An exposed aspartate beside a tryptophan, on a glycine-rich stretch of strand and loop, poses a mixed chemical problem: a binder must satisfy a carboxylate and bare backbone while also covering a large aromatic ring. The site belongs to a YbjN domain-containing protein from Mycobacterium gordonae, and the binder is an antibody Fv. All structures and binding outcomes here are predictions from modelled interfaces, not measurements.

Target sequence: MTREDAVRLAQAALRAHGLPNSPGLNAQNYGGFDGWDGPVVFEYDPVRQMLTVLALCYRFRKPPRPGVIAGFQEEERRGTDTGGGAVEFRSDSGGLFLTRSYRHKTDPRRFVEETDELMRAARYWADEVLPNVADRVFGHDH

Starting Fv: VH: EVQLVESGGGLVQPGGSLRLSCAASGLDIDQYYFRWVRQAPGKGLEWVSLILLIMGPQYADSVKGRFIISRHNSKNILYLQMNSLRAEDTAVYFCARIGRGGGLDVWGQGTAVTVSA VL: DIQLTQSPSFLSASVGDRVTITCRASQGISNKLAWYQQKPGRAPKLLIYAASTLQSGVPSRFSGSGSGTVFTLTISSLQPEDFATYYCQQSYNYQVTFGQGTKLEIK

Computed backbone of the complex, before any changes:
């Protein structure tokens, strides 16, 4: 999709979340909103012509201990609902996200619905999945 | 057990400044959204400020330009710097966590601010 | 700027009564409404979020309904500990507003 297509989708999602005057994406091709189920980031890659939606599950203050990210990725492979997304860790922000990528022209109403599904799943991961996976992985962590 | 504890309230003259603190325990403040909400004596609830992760600080029109919300993630403290205080800023100030659906599901006990000559 | 108007502003009732409090929004706010209970000298307590979802630890005699512009809080059988002031709050946008409150007193 073109940058203009991605801007239109981002604006539709932001309007649905009470931000009708947003430009959608900034000059660095990022956008987002703070939803009550958690923050959502939009990232446009002009080389790949791809819009990615990232719903935050957890923000690590320090680099996560070995095996933490692999444990969460294994939970995804076990079929735990990701709201149509994939588990992704971003080391630059310390964020663990559920992500969904869009390469093709997409209906704005469907995009908003899918963004909401992703955000609700990220909240479920934050509240229910991550604590249980952390307990399995770290058993004796303080 | 999640707790929020406000401090820094007191008596101050008009035009003065105070910094309120909200110390959190049982949670990491960078994982949640928080609001400052105030209640004047015998009055209802009024939101004051919110710090968002993406959209940054937000303020009620009545305090915009005078109040500054901030946080210290490693100390687990939320702050409200209140400048150019007015008599109408007299209230109990609460910090509260934003939960699901935008409801404020955890509240501190409040700290009293009195602005009087 | 979303205004919330509660009715009644004051309500007198007996233990065991069914009580209903209404909150009206100046525009549609979907289901983005919360209800709070506040006792004198205390912080508010969340009862209901998303118009109808009961907060954990809140007694089942509390219920919420409505969407769009009109919302209700219902207490099915009033208990002595329910005498308090009740507030609605919209969370449709970041600049939230509260209703003016409804004081519920024992008859």
């Amino acid at each position: 999709m073109t940058r203009e297509d991605a801007v239109r989708l981002a604006q539709a999602a932001l309007r649905a979340h009470g931000l009708p005057n947003s430009p959608g994406l900034n000059a660095q091709n990022y956008g987002g909103f703070d939803g009550w189920d958690g923050p959502v980031v939009f990232e446009y890659d002009p080389v790949r012509q791809m819009l990615t939606v990232l719903a935050l599950c957890y923000r690590f203050r320090k680099p996560p201990r070995p095996g933490v990210i692999a444990g969460f990725q294994e939970e995804e492979r076990r079929g735990t609902d990701t709201g149509g997304g994939a588990v992704e860790f971003r080391s630059d922000s310390g964020g663990l996200f559920l992500t969904r990528s869009y390469r093709h022209k997409t209906d704005p109403r469907r995009f908003v619905e899918e963004t909401d599904e992703l955000m609700r799943a990220a909240r479920y991961w934050a509240d229910e999945v991550l604590p249980n996976v952390a307990d399995r992985v770290f058993g004796h962590d303080h | 057990e999640v707790q929020l504890v406000e401090s820094g309230g007191g008596l101050v003259q008009p035009g003065g400044s105070l910094r309120l603190s909200c110390a959190a325990s049982g949670l990491d403040i960078d994982q949640y959204y928080f609001r400052w909400v105030r209640q004047a004596p015998g009055k209802g609830l009024e939101w004051v400020s919110l710090i968002l992760l993406i959209m940054g600080p937000q303020y009620a029109d009545s305090v915009k330009g005078r109040f500054i919300i901030s946080r210290h993630n490693s100390k687990n403290i939320l702050y409200l710097q209140m400048n150019s205080l007015r008599a109408e800023d007299t209230a109990v100030y609460f910090c509260a966590r934003i939960g699901r659906g935008g409801g404020l599901d955890v509240w501190g006990q409040g700290t009293a601010v009195t602005v009087s000559a | 700027d979303i205004q919330l108007t509660q009715s009644p502003s004051f309500l007198s009732a007996s233990v065991g009564d069914r009580v209903t409090i209404t909150c009206r929004a100046s525009q549609g706010i979907s289901n983005k409404l919360a209800w709070y209970q506040q006792k004198p000298g205390r912080a508010p307590k969340l009862l209901i979020y998303a118009a109808s979802t009961l907060q954990s630890g809140v007694p089942s005699r509390f219920s919420g309904s409505g969407s769009g512009t009109v919302f209700t809080l219902t207490i099915s059988s009033l208990q002595p500990e329910d005498f308090a002031t009740y507030y609605c709050q919209q969370s449709y946008n970041y600049q939230v507003t509260f209703g003016q409150g409804t004081k519920l007193e024992i008859k």

Numbering is sequential along each chain. Antibody residues are marked VH or VL, and unmarked residues belong to the target. Initially, VH CDR-H1 and CDR-H2 gather around Asp34, while VH Ile98 and VL CDR-L3 meet Trp36. Toward the edges, VH Asp28 and VH Asp30 form salt bridges with Arg61, and VH Arg100 forms one with Asp127. The starting Fv serves as the first lead.

The first mutant is VH Ile29→Ser + VH Gly102→Ser. The CDR-H1 isoleucine grazes Arg61, and the CDR-H3 glycine grazes Trp36. In the modelled complex, this mutant binds less favorably than the current lead. VH Ser29 makes no persistent contact, and VH Ser102 remains marginal. The pose shifts, VH Tyr33 loses its hydrogen bond and packing with Asp34, and VH Asp28 no longer rests against Arg61. One or both original residues may support loop shape.

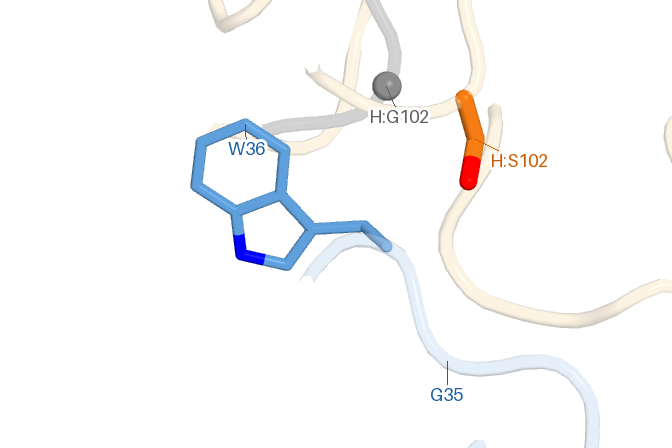
VH Gly102→Ser near Gly35 and Trp36, with the old side chain gray, the new one orange and target residues blue. Here and below, any dashes link polar atoms that lie close in one sampled model; some don't hold up in repeat predictions, and the text doesn't count them.

In VH Ile98→Arg + VL Tyr92→Leu, the original CDR-H3 isoleucine lies against Trp36, and the CDR-L3 tyrosine brushes His17 and Gly18. The predicted verdict is reduced binding. VH Arg98 still contacts Trp36, and VL Leu92 makes only glancing contacts. However, VL Ser91 loses its hold on Trp36, VL Tyr94 loses its hydrogen bond to the Asp34 backbone, and VH Arg71 comes near the like-charged Arg59. These changes apparently outweigh new bonds from CDR-H3 to Glu128 and Asp37.

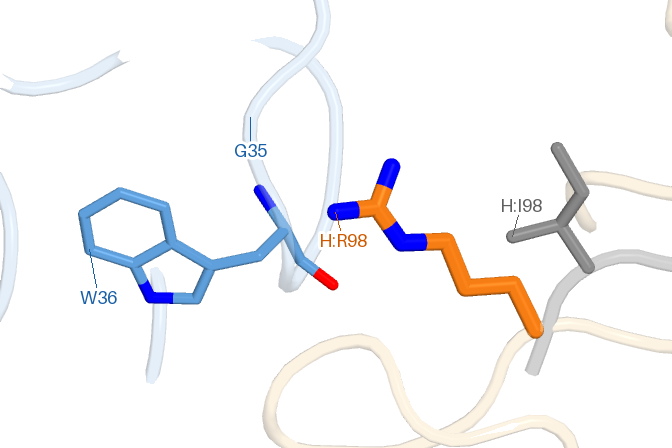
VH Ile98→Arg beside Gly35 and Trp36.

VH Gln31→Asn + VH Gly103→Ala alters a CDR-H1 glutamine that lies against Tyr58 and Arg59 and hydrogen-bonds to the Arg59 backbone, together with a CDR-H3 glycine that has no lasting target contact. This mutant shows a gain in computed affinity and becomes the current lead. VH Asn31 keeps the hydrogen bond and the Tyr58 contact, VH Ala103 stays clear of the target, and VL Tyr94 leaves Leu19. The contacts do not explain the gain, although a shorter amide or a stiffer CDR-H3 could reduce the cost of ordering the loops.

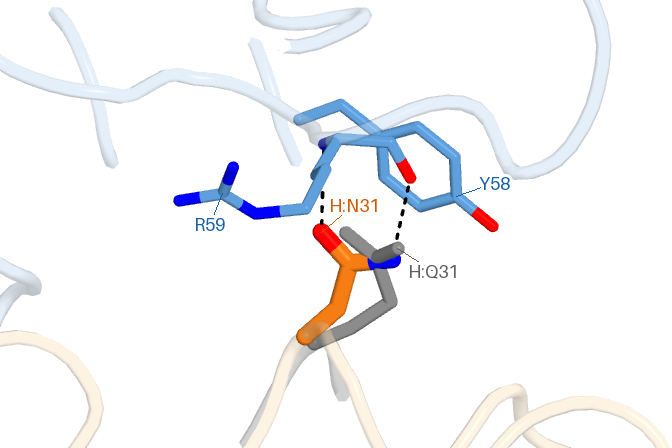
VH Gln31→Asn beside Tyr58 and Arg59.

VH Leu52, in CDR-H2, rests against Asp34. Were the Fv to take on VH Leu52→Lys, the expected result would be essentially no change in binding, so the lead stands. The lysine keeps the packing and hydrogen-bonds to the Asp34 backbone, but forms no salt bridge. VH Met55 gains contact with Asp34, while VL Tyr94 loses its bond to that backbone, suggesting a roughly even exchange.

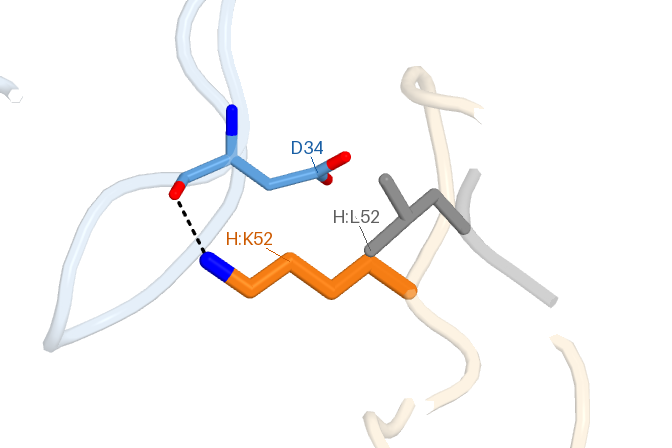
VH Leu52→Lys beside Asp34.

VH Ile98→Leu replaces the isoleucine against Trp36 with its isomer. The substitution leaves the predicted hold on the target far looser than that of the current lead. The leucine has no stable target contact, VH Tyr33 and VL Tyr94 both lose their packing with Trp36, and VL Tyr94 also loses its bond to the Asp34 backbone. Hydrophobicity alone seems insufficient here: the β-branched shape of isoleucine may seat the indole where neighboring side chains can reach it.

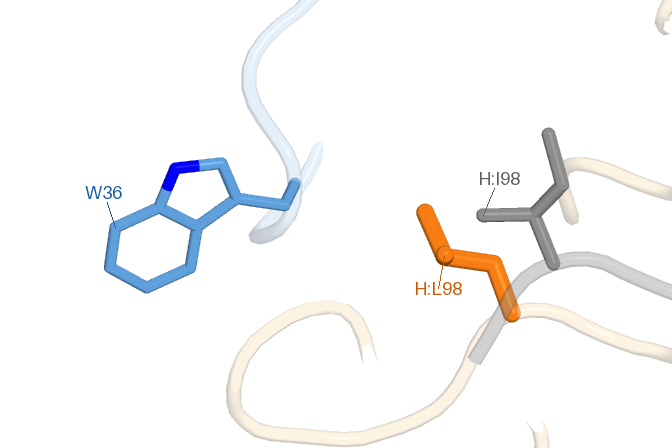
VH Ile98→Leu beside Trp36.

VH Tyr33→Glu removes a CDR-H1 ring that contacts Asp34 and Trp36 and hydrogen-bonds to Asp34. The computed outcome for target engagement is little or no change, and the tyrosine is retained. The glutamate puts a like charge against Asp34, and VH Ile98 and VL Tyr94 lose contact with Trp36. Compensation may come from elsewhere, since VH Asp30 gains a salt bridge with Arg59, and the backbones of VH Gly101 and VH Gly102 bond to Asp37 and Trp36, respectively.

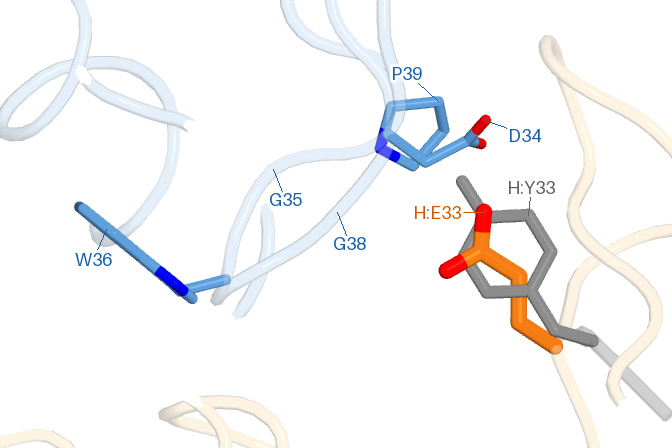
VH Tyr33→Glu beside Asp34, Gly35, Trp36, Gly38 and Pro39.

VH Asn31→Met + VH Leu52→Thr replaces the amide that meets Tyr58 and the Arg59 backbone, along with the leucine against Asp34. In the modelled complex, the mutant binds less favorably than the current lead. VH Met31 spreads over Leu56, Tyr58 and Arg59 without the backbone hydrogen bond, and VH Asp28 loses a bond to Tyr58. VH Thr52 gains a hydrogen bond to Asp34, and VH Tyr33 makes additional contacts. The lost polar bonds may outweigh these gains, but neither substitution is isolated.

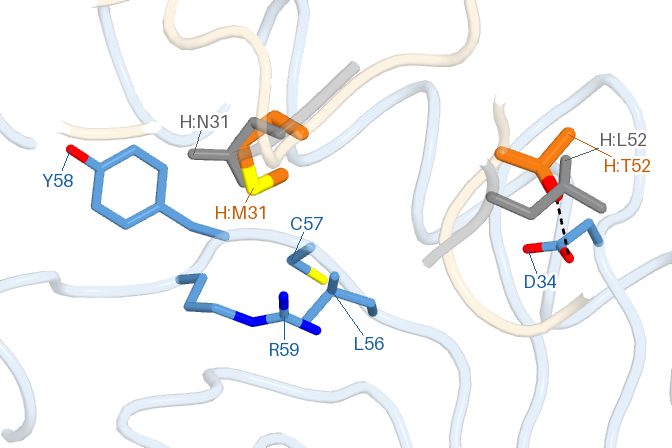
VH Asn31→Met + VH Leu52→Thr, with Asp34, Leu56, Tyr58 and Arg59.

VH Gly101→Tyr places a large ring at a CDR-H3 position that only skims Trp36. The predicted verdict is about unchanged binding, and the glycine stays. The tyrosine likewise only skims Trp36, so its bulk is probably accommodated without adding useful interface.

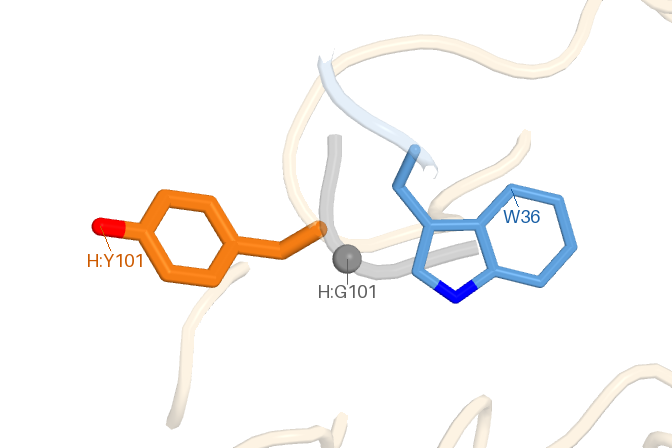
VH Gly101→Tyr near Trp36.

In VH Met55→Gln + VL Gln95→Phe, the original CDR-H2 methionine bonds to Asp34 through its backbone, and the CDR-L3 glutamine has no persistent target contact. The mutant gains computed affinity, and both substitutions pass into the current lead. VH Gln55 keeps the backbone bond, contacts Leu19 and hydrogen-bonds to the Gly32 backbone, which a methionine side chain is poorly equipped to do. These contacts offer a plausible explanation, although VL Phe95, still away from the target, could contribute indirectly.

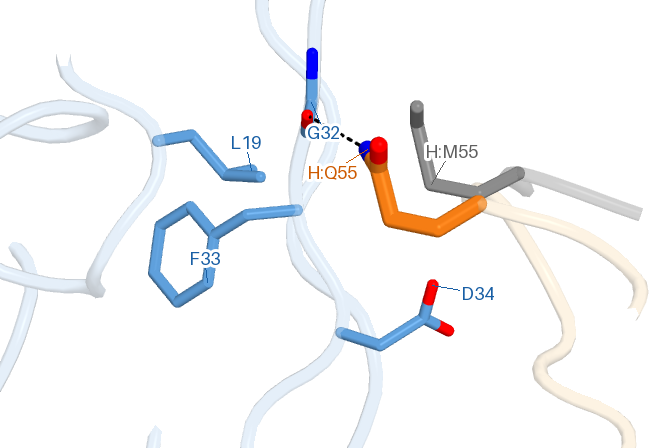
VH Met55→Gln with Leu19, Gly32, Phe33 and Asp34.

VH Arg35, in CDR-H1, makes only marginal contact with Trp36. Were the Fv to take on VH Arg35→Ala, the expected result would be improved binding, and this mutant becomes the current lead. The alanine itself has no lasting target contact, but VL Ser91 gains packing with Trp36, and VH Arg100 with Arg123. Removing a bulky, charged side chain near the indole probably lets the surrounding loops settle closer.

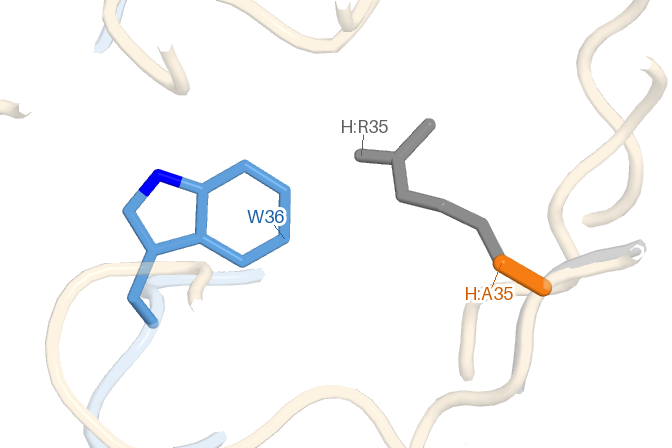
VH Arg35→Ala near Trp36.

VH Tyr33→Asn + VH Leu53→Val shortens two side chains. The tyrosine now spans Asp34, Gly35, Trp36 and Gly38, hydrogen-bonding to Asp34 and the Gly35 backbone. The CDR-H2 leucine touches Pro39 and bonds to Asp34 through its backbone. The pair leaves the predicted hold far looser than that of the current lead. VH Val53 preserves the leucine's interactions, whereas VH Asn33 only brushes the surface. Uncompensated loss of the tyrosine contacts is the likelier cause.

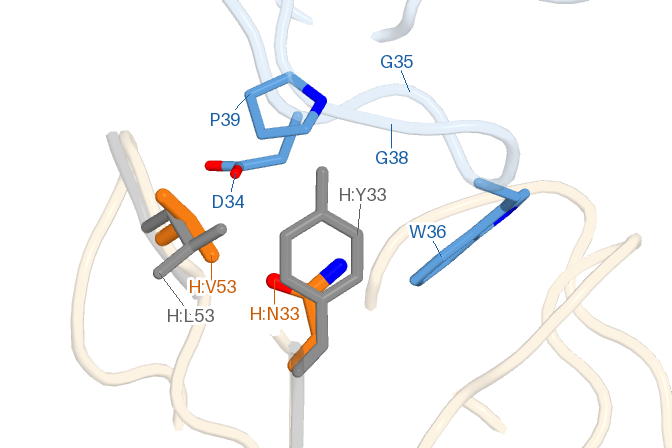
VH Tyr33→Asn + VH Leu53→Val, with Asp34, Gly35, Trp36, Gly38 and Pro39.

VH Asn31→Ser + VL Asn93→Gly changes the asparagine that meets Tyr58 and Arg59, and a CDR-L3 asparagine that grazes Trp36. The computed outcome for engagement is a loss. VH Ser31 keeps the hydrogen bond to the Arg59 backbone but gives up the packing, and VL Gly93 remains peripheral. The hydrogen bond alone may be insufficient, although added CDR-L3 flexibility could also be responsible.

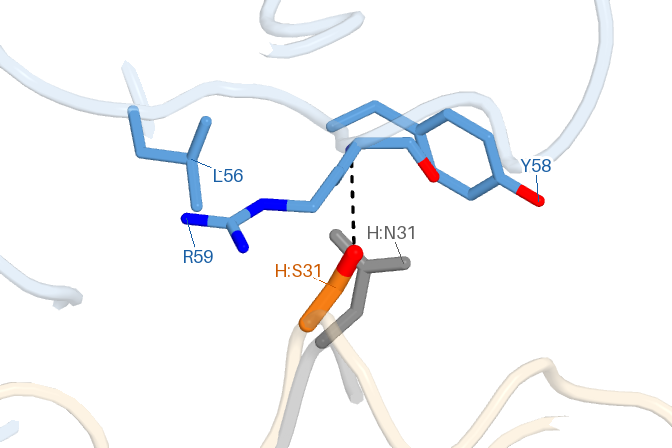
VH Asn31→Ser with Leu56, Tyr58 and Arg59.

VH Tyr33→Phe + VH Ile54→Asp removes the hydroxyl that bonds to Asp34 and Gly35, and replaces a CDR-H2 isoleucine covering Gly32, Phe33, Asp34 and Pro39. In the modelled complex, the mutant binds far less favorably than the current lead. VH Phe33 retains the ring contacts without the hydrogen bonds. VH Asp54 keeps its backbone bond to Asp34, but loses the packing and brings a like charge close to that residue. VH Gln55 shifts from Leu19 toward Asp34. Lost bonds, lost cover and repulsion could all contribute.

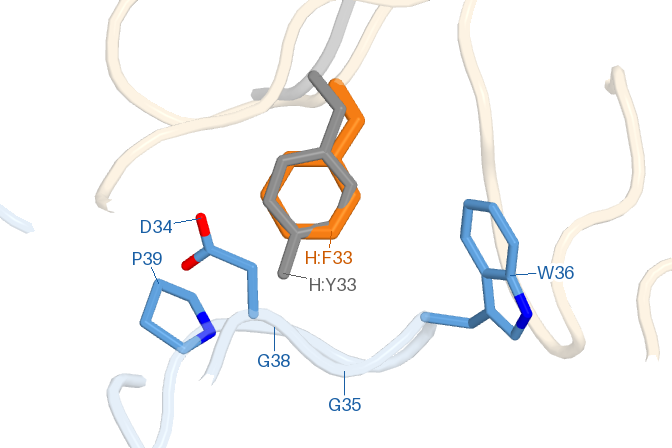
VH Tyr33→Phe beside Asp34, Gly35, Trp36, Gly38 and Pro39.

VH Tyr33→Leu replaces, on its own, the ring spanning Asp34, Gly35, Trp36 and Gly38. The predicted verdict is greatly reduced binding. The leucine reaches only Trp36, and a new bond from VH Gln55 to the Asp34 backbone does not make up the difference. A flat ring with a hydroxyl appears well matched to this glycine-rich surface. Glutamate, the only tolerated replacement, appears in an earlier lead and comes with several compensating bonds.

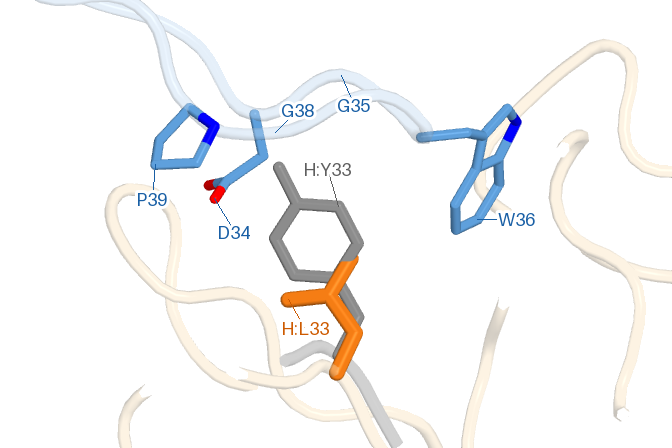
VH Tyr33→Leu beside Asp34, Gly35, Trp36, Gly38 and Pro39.

The best design overall carries VH Gln31→Asn + VH Arg35→Ala + VH Met55→Gln + VH Gly103→Ala + VL Gln95→Phe. It is predicted to bind far better than the starting Fv, with a confidently modelled interface.

Final Fv: VH: EVQLVESGGGLVQPGGSLRLSCAASGLDIDNYYFAWVRQAPGKGLEWVSLILLIQGPQYADSVKGRFIISRHNSKNILYLQMNSLRAEDTAVYFCARIGRGGALDVWGQGTAVTVSA VL: DIQLTQSPSFLSASVGDRVTITCRASQGISNKLAWYQQKPGRAPKLLIYAASTLQSGVPSRFSGSGSGTVFTLTISSLQPEDFATYYCQQSYNYFVTFGQGTKLEIK

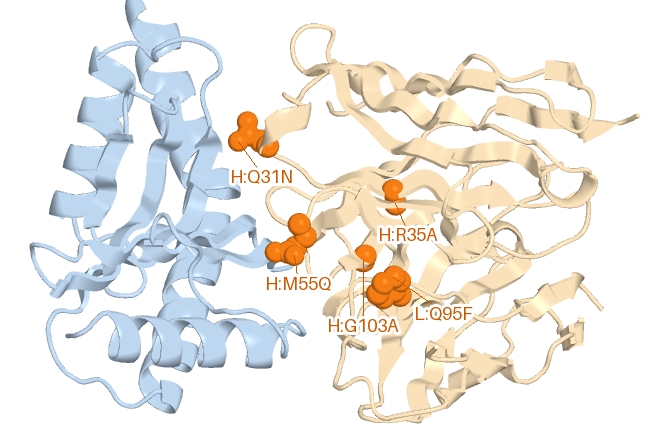
The final complex, with the target pale blue, the Fv pale orange and side chains that differ from the start shown as orange spheres.

The predictions favor an interface centered on Asp34 and Trp36. Around Asp34, they favor tyrosine at VH 33, backbone hydrogen bonds from VH 53 to 55, hydrophobic cover from VH Ile54, and glutamine at VH 55 reaching Leu19. Around Trp36, they favor isoleucine at VH 98, support from VL Ser91 and VL Tyr94, and a small, neutral residue at VH 35. At the edges, the preferred design has a short amide at VH 31 that both packs and hydrogen-bonds, acidic VH 28 and 30 facing Arg61, and VH Arg100 facing Asp127, although these charged residues are never varied.

The clearest substitutions to avoid are leucine at VH 33 or VH 98. Evidence from paired substitutions also argues against asparagine at VH 33, an acid at VH 54, and methionine or serine at VH 31. Neither lysine at VH 52 nor tyrosine at VH 101 brings a predicted benefit.